A tyrosine on a helix of the target, ribonuclease VapC from Pseudomonadota, stands out in this binding site because both helices of the starting 70-residue minibinder close around it. Nearby on the target lie a hydrophobic patch, a proline-containing loop and several charged side chains.

Target sequence: MVNQISYLLDTNTISELAKPQPNSEVLRQFYASQHEIAIPSIVWHELRFGWLKMADGQRKQLIAAFLHDVVSLIPILDYDAQAAKIHAEIRIQTQKVGANIPFVDGQIAAIAMAQGLILVSRNTKDFQAIDGLRLINWFAETP

Starting binder sequence: MIEEVKRKIAEKLREAEELIREFESAQKKGESEEKFYSLLEKYIGIRKDGLLLFKELRRLEAIEAAAEGQ

The two are predicted to dock like this:
């Protein structure tokens, strides 16, 4: 049986789960969809870097548990050759319409498109110029 | 086997929903950061349990699919 991954989460969305006062709709969506979620390796890097920067204490220990017990159990998707091919096409397409897409955001979008996934981001405006990218925002109050 | 795992997943989903309501109540009451960390620790545990149950479900589904000759 092939697992059905539907959603690729950006750093802001996945990191919400470990905040002291997390958005409740993000929590609901993550738990309801937990078997369909992946993150890009780029996001894993950002999460670990953020953790390494934290001062020692209770919060750092809690984030360590979150990374080990929750995030490490989620599929982590690489920026591979297929994603790189799509990313180049994104860059040409967005340059033609004058959009300035940060390189990392283009990589994340390309991974989502290469795998047929919906990109989950709070900053959907940052991605709107990319043709064919499916986007949703779990911070929105609608389902 | 598979139905039992699905039932356990549903139970964890209900536990998560109740805990989310506790987060919302704590926010309305202006509870301390220590209270939020306690709730977050519980949530991490429920999430871990749910992910492990989904991993088991996928394992069982793969075995069933192989036996059915897909």
């Amino acid at each position: 049986m092939v697992n059905q991954i539907s959603y690729l989460l950006d750093t802001n969305t996945i990191s919400e789960l470990a905040k002291p006062q997390p958005n409740s709709e993000v929590l609901r969506q993550f738990y309801a969809s937990q078997h369909e979620i992946a993150i890009p390796s780029i996001v894993w890097h950002e999460l670990r870097f953020g953790w390494l920067k934290m001062a020692d204490g209770q919060r750092k220990q809690l984030i360590a548990a979150f990374l080990h017990d929750v995030v490490s159990l989620i599929p982590i998707l690489d920026y591979d050759a297929q994603a790189a091919k799509i990313h180049a096409e994104i860059r040409i397409q967005t340059q033609k319409v004058g959009a300035n897409i940060p390189f990392v955001d283009g990589q994340i979008a390309a991974i989502a498109m290469a795998q047929g996934l919906i990109l989950v981001s709070r900053n959907t405006k940052d991605f709107q110029a990319i043709d064919g990218l499916r986007l949703i925002n779990w911070f929105a109050e609608t389902p | 086997m598979i139905e039992e795992v699905k039932r356990k997943i549903a139970e964890k989903l209900r536990e998560a929903e109740e805990l989310i309501r506790e987060f919302e109540s704590a926010q309305k009451k202006g509870e301390s950061e220590e209270k939020f960390y306690s709730l977050l620790e519980k949530y991490i545990g429920i999430r871990k349990d749910g992910l492990l149950l989904f991993k088991e479900l996928r394992r069982l589904e793969a075995i069933e699919a192989a036996a059915e000759g897909q």

Binder helix 1 runs past this tyrosine, Tyr31, and target Arg28 toward the loop at Pro22. Helix 2 covers target Leu62, Phe66, Val70 and Leu73 and continues to His35. All structures and binding changes are computed rather than measured, and reflect how a structure prediction model rates each variant's interface.

## Variant 1: E17A+E41R

Binder Glu17 forms a salt bridge with target Arg28, while binder Glu41 grazes target Leu62. The calculation rates the pair about level with the starting design, which remains the running best. Ala17 loses the bridge, Arg41 rests against Leu62, and binder Glu34 gains a hydrogen bond to target Gln58. These changes may offset one another, or each may matter little.

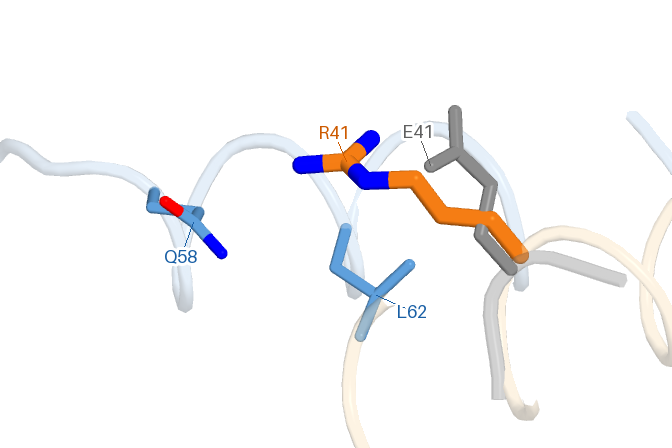
E41R is shown with the old side chain in gray, the new one in orange, and target Gln58 and Leu62 in blue. Each close-up shows one of several predicted models, with close polar atoms joined by dashes; the text counts only contacts that most of the models share.

## Variant 2: F36L+F54L

Toward opposite ends of helix 2, binder Phe36 lies against target Pro20 and Gln21, and binder Phe54 against target Gln34 and His35. The double substitution is disfavored and is dropped. The model cannot place this binder reliably, so its new contacts are unknown. A flat ring may suit one or both sites better than branched leucine, but the two effects cannot be separated.

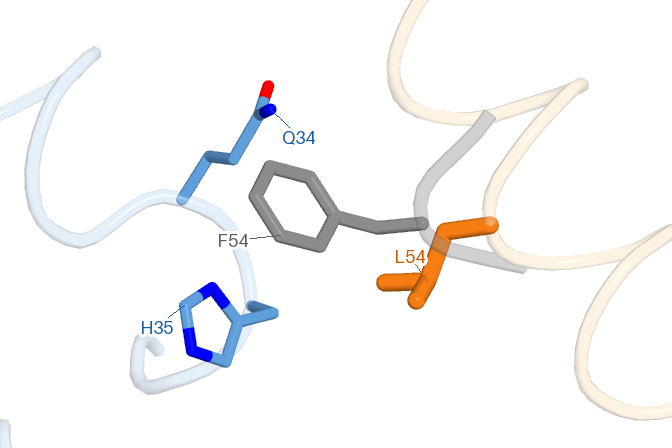
F54L is shown beside target Gln34 and His35.

## Variant 3: L40M

Leu40, on binder helix 2, contacts target Ala18 and Leu62. The calculation has no clear preference for methionine, and leucine stays. Met40 keeps Leu62 and trades Ala18 for target Leu17 and Pro22, while binder Tyr37 picks up target Gln58. One set of nonpolar contacts seems to serve about as well as the other.

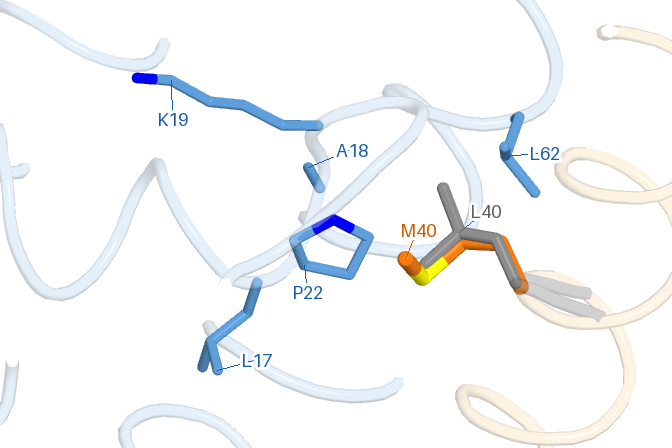
L40M is shown among target Leu17, Ala18, Pro22 and Leu62.

## Variant 4: F36H+L40A

Binder Phe36 sits on target Pro20 and Gln21, and Leu40, one helical turn along, meets target Ala18 and Leu62. This variant is strongly favored by the calculation and becomes the running best.

His36 keeps the same loop partners, whereas Ala40 retains only Leu62. Binder Tyr37 now reaches target Gln58, and binder Ile44 reaches target Ala65. A smaller, more polar ring may better suit a loop that offers backbone groups and a glutamine, and the helix may settle slightly differently. This comparison alone cannot assign the gain to either substitution.

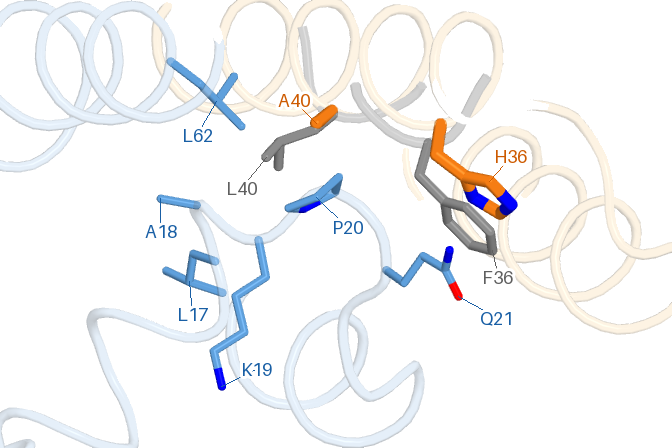
F36H+L40A is shown with target Leu17 through Gln21 and Leu62.

## Variant 5: R47M

Arg47, midway along binder helix 2, lies against target Phe30 and Tyr31 and hydrogen-bonds to Gln34. The calculation favors methionine by a wide margin, and it is carried forward.

Met47 gives up the hydrogen bond but nestles among target Leu17, Phe30, Tyr31, Phe66 and Val70. A flexible, uncharged side chain probably fits this hydrophobic pocket without the cost of stripping water from arginine's charge. Contacts also shift elsewhere: binder Phe23 moves from target Leu27 to Gln21 and Ser24, and target Pro22 gains a contact with binder Tyr43 while losing its backbone hydrogen bond to binder Gln27.

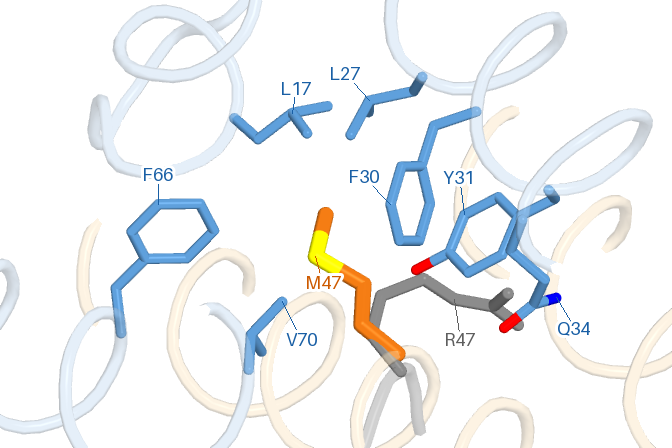
R47M is shown with target Leu17, Phe30, Tyr31, Gln34, Phe66 and Val70.

## Variant 6: E17I+E41D

Binder Glu17 pairs with target Arg28, and binder Glu41 only skims target Leu62. The variant is neither favored nor disfavored, so the running best stands. Ile17 has no lasting partner, Asp41 stays marginal, and binder Arg21 is no longer close to the like charge of Arg28. The salt bridge appears dispensable, as exposed ion pairs often are.

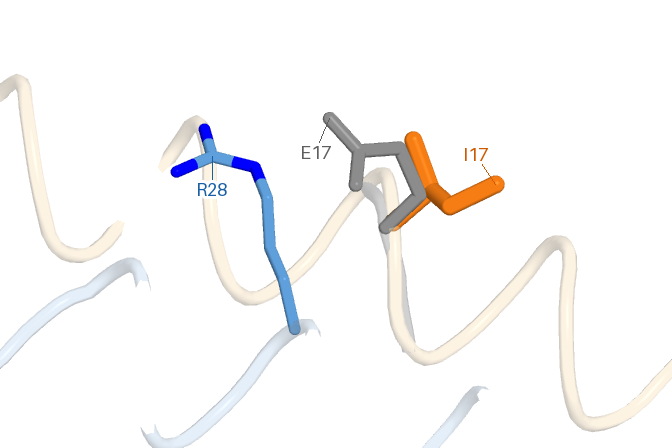
E17I is shown opposite target Arg28.

## Variant 7: Y43W

Tyr43, on binder helix 2, touches target Pro22 and Leu27 and shares a backbone hydrogen bond with Tyr31. Tryptophan is favored by the calculation and joins the running best.

Trp43 lies against target Leu27 and Tyr31 and hydrogen-bonds to the backbone of Leu17. The indole plausibly suits this spot because it combines a broad nonpolar face with an NH that can satisfy a backbone carbonyl. Helix 1 adjusts too: binder Phe23 returns to target Leu27, binder Ile20 exchanges target Tyr31 for Ser24, and binder Gln27 meets target Gln21.

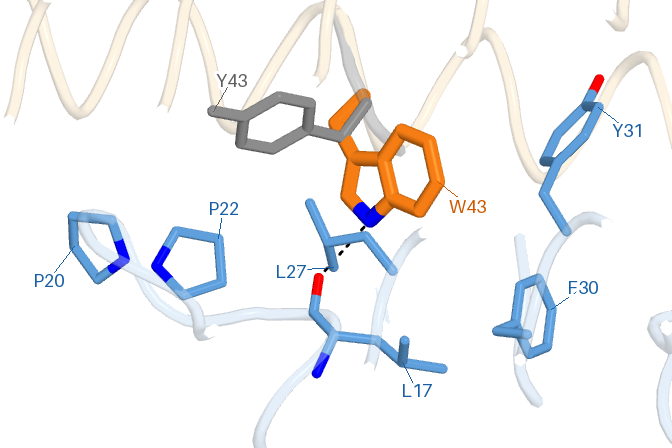
Y43W is shown with target Leu17, Pro22, Leu27 and Tyr31.

## Variant 8: Q27H

In the running best, Gln27 near the end of helix 1 touches target Gln21 and hydrogen-bonds to the Pro22 backbone. Histidine leaves predicted binding about unchanged and is not kept. His27 only brushes Gln21, while binder His36 gains a hydrogen bond to the backbone of target Pro20, which might compensate for the one lost.

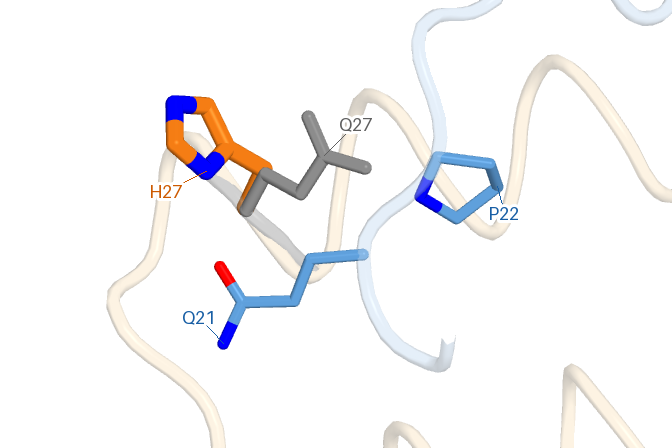
Q27H is shown next to target Gln21 and Pro22.

## Variant 9: Q27I

Isoleucine replaces the same binder glutamine, a neighbor of target Gln21 and Pro22. The calculation is indifferent, and glutamine remains. Ile27 touches Gln21 but has no side-chain hydrogen bond donor, and the bond from binder His36 to target Pro20 appears again. A polar group seems unnecessary at position 27.

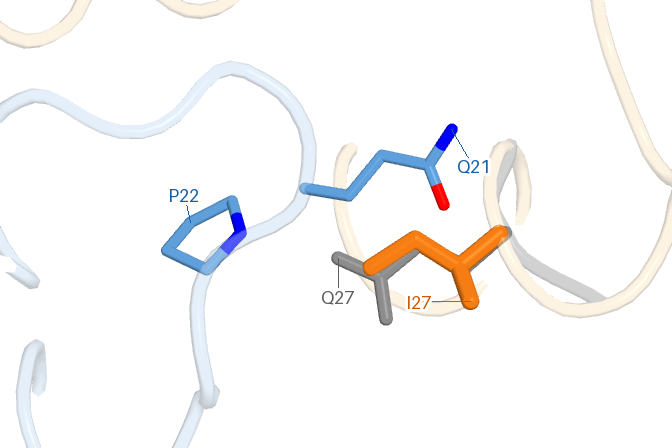
Q27I is shown with target Gln21 and Pro22.

## Variant 10: F23M+R58Y

Phe23 on binder helix 1 covers target Pro22 and Leu27, and Arg58 on helix 2 contacts target Met1. No clear preference emerges, and neither substitution is adopted. Met23 keeps the same partners, while Tyr58 turns to target His35. Nonpolar bulk may be sufficient at position 23, and position 58 probably lies too near the edge to count for much.

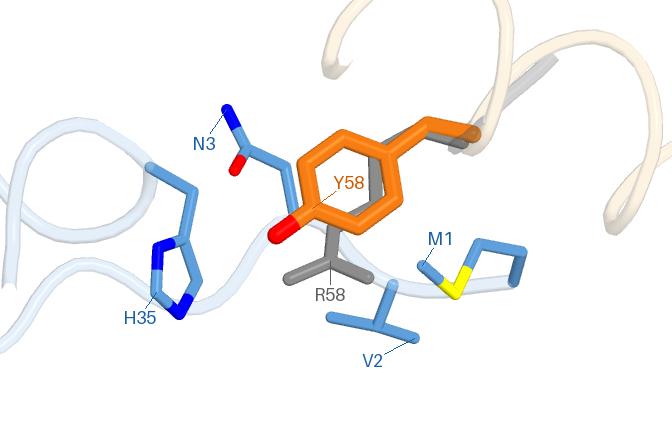
R58Y is shown near target Met1, Val2, Asn3 and His35.

## Variant 11: Q27R

Binder Gln27, which contacts target Gln21 and the Pro22 backbone, becomes arginine. The result is comparable to the running best, which is retained. Arg27 hydrogen-bonds to the backbone of both residues, and binder His36 to that of target Pro20. The added bonds may merely replace ones these groups would make with water.

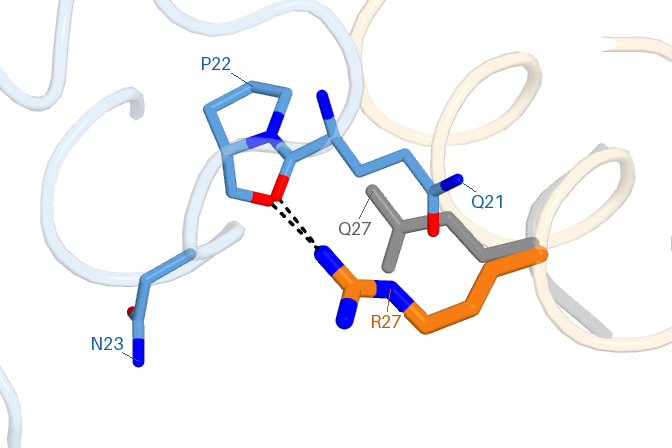
Q27R is shown alongside target Gln21, Pro22 and Asn23.

## Variant 12: R59K+A62L

Binder Arg59 and Ala62 lie late in helix 2, and neither engages the target consistently. The calculation finds little difference, so both are left as they were. Lys59 also lacks a partner, while Leu62 of the binder reaches target Val2. Chain ends are often mobile, which could explain why this contact adds little.

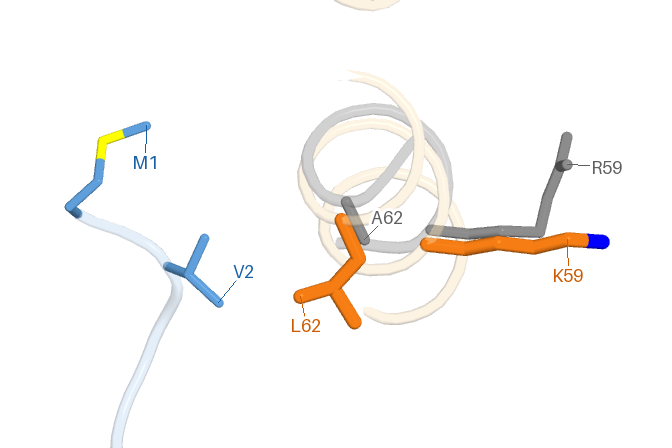
R59K+A62L is shown with target Met1 and Val2.

## Variant 13: A40L

This substitution restores the original leucine at binder position 40, where alanine touches target Leu62. The reversal is neither favored nor disfavored, and Ala40 stays.

Leu40 adds contacts with target Ala18, Lys19 and Pro20, and binder His36 hydrogen-bonds to the Pro20 backbone. Since either size is tolerated, His36 becomes the likelier source of the gain from F36H+L40A. The inference is tentative, because Met47 and Trp43 have since changed the surroundings.

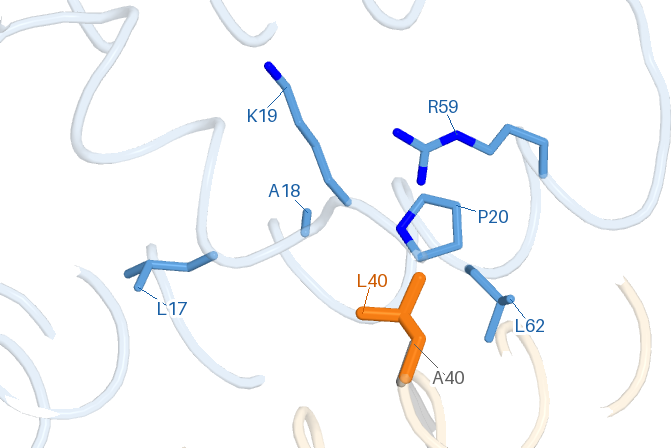
A40L is shown among target Ala18, Lys19, Pro20 and Leu62.

## Variant 14: K12A

Lys12, on binder helix 1, makes only glancing contact with target Tyr31. Trimming it is neutral in the calculation, and the running best is unchanged. Ala12 makes a similarly faint contact, suggesting that the long, charged side chain contributes little to the interface.

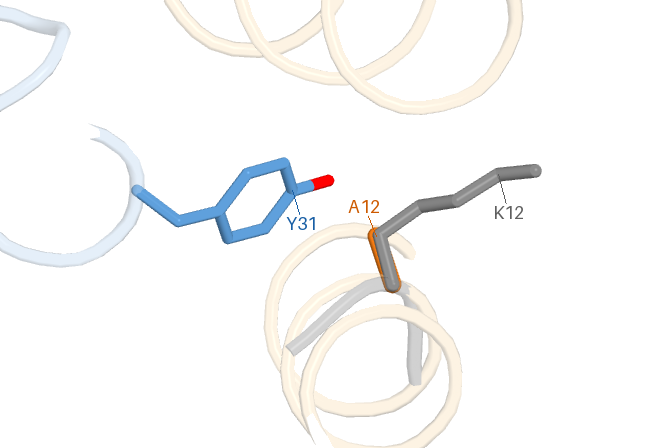
K12A is shown beside target Tyr31.

## Variant 15: F54Y+K55I

Binder Phe54 rests on target Gln34 and His35, whereas its neighbor Lys55 has no regular partner. The variant comes out about even with the running best and is set aside. Tyr54 preserves the ring contacts, and Ile55 reaches target Leu73. The hydroxyl seems tolerated, but the contacts do not explain why the added nonpolar surface brings no gain.

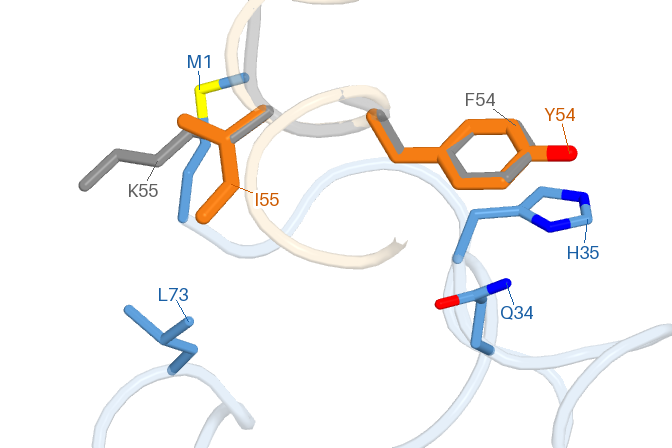
F54Y+K55I is shown with target Met1, Gln34, His35 and Leu73.

## Variant 16: R21E

Arg21, on binder helix 1, places a positive charge near target Arg28. The calculation shows no real preference for reversing that charge, and arginine remains. Glu21 removes the like-charge pairing but hardly reaches Arg28. Water may already screen the repulsion, leaving little to relieve.

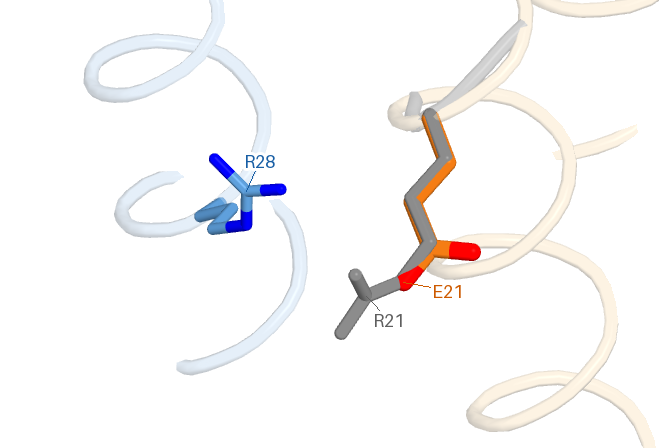
R21E is shown opposite target Arg28.

## Variant 17: Y37M

Tyr37, early in binder helix 2, spans target Pro20, Gln58, Arg59 and Leu62. Predicted binding holds steady with methionine, which is not carried forward. Met37 meets all the same residues, so reach and bulk probably matter more here than the ring or its hydroxyl.

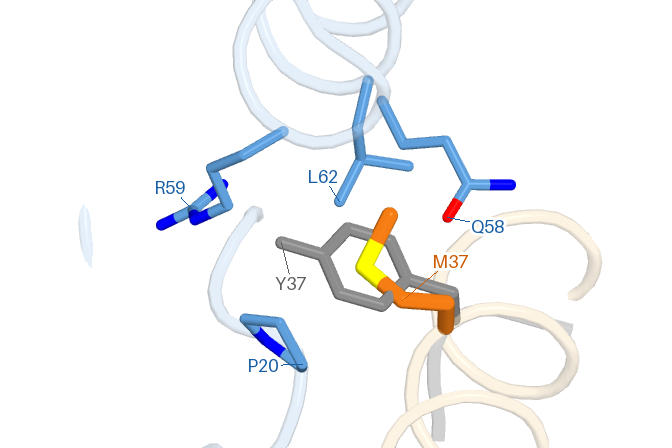
Y37M is shown among target Pro20, Gln58, Arg59 and Leu62.

## Variant 18: L52M

Leu52, on binder helix 2, leans against target Leu73. The calculation favors neither side chain, so leucine is kept. Met52 maintains the contact, consistent with an even exchange between hydrophobic residues of similar size.

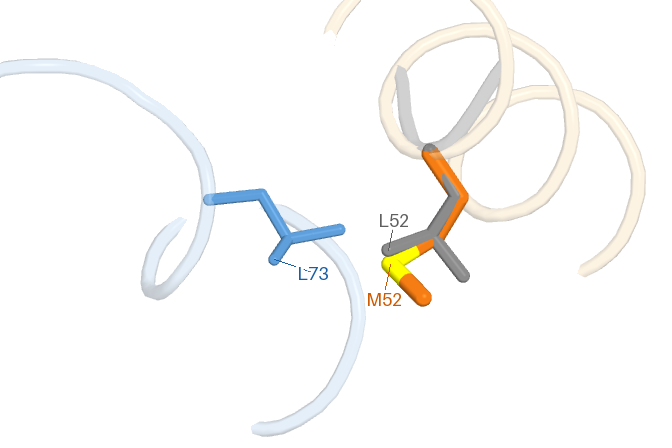
L52M is shown next to target Leu73.

## Variant 19: E17D

This substitution shortens binder Glu17, the salt-bridge partner of target Arg28, while keeping its charge. The computed effect is negligible, and glutamate stays. Asp17 makes no persistent contact, presumably because it falls short. With no accompanying substitution, this is the clearest sign that the bridge contributes little.

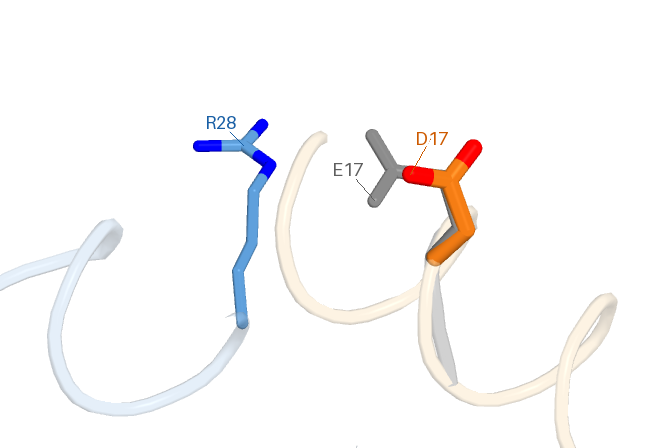
E17D is shown with target Arg28.

## The overall best design

The best design carries F36H+L40A+Y43W+R47M and is strongly favored over the starting design by the calculation, with a confidently predicted interface.

Final binder sequence: MIEEVKRKIAEKLREAEELIREFESAQKKGESEEKHYSLAEKWIGIMKDGLLLFKELRRLEAIEAAAEGQ

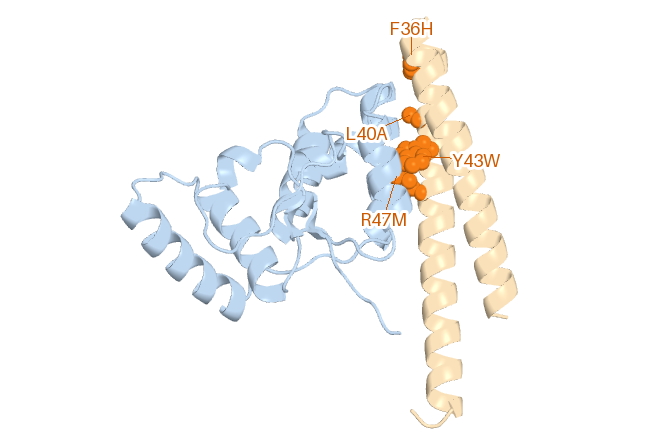
The final complex is shown with the target in pale blue, the binder in pale orange and the side chains that differ from the start as orange spheres.

## What the predictions favor against VapC

The clearest preferences lie along binder helix 2. At position 47, the predictions favor a flexible hydrophobic side chain, methionine, in the pocket formed by target Leu17, Phe30, Phe66 and Val70. At 43 they favor tryptophan, which covers target Leu27 and Tyr31 while bonding to the Leu17 backbone. At 36, histidine's small polar ring is probably preferred against target Pro20 and Gln21, whereas position 40 accepts small or larger nonpolar residues.

Around this core, the modelled binder sets Leu13, Ala16 and Ile46 against target Tyr31, and Ile44, Leu51 and Leu52 along the target's hydrophobic stretch from Leu62 to Leu73. Binder Glu24 and Lys48 pair with target Arg28 and Asp69, respectively. Of these binder residues only Leu52 is varied, so the importance of the rest is inferred from structure alone.

The predictions argue against arginine in the hydrophobic pocket and against replacing the rings at binder positions 36 and 54 together with leucine. They give no clear reward for adjusting charges at binder positions 17 and 21, adding hydrogen bonds at 27, or extending contacts toward the target's amino terminus.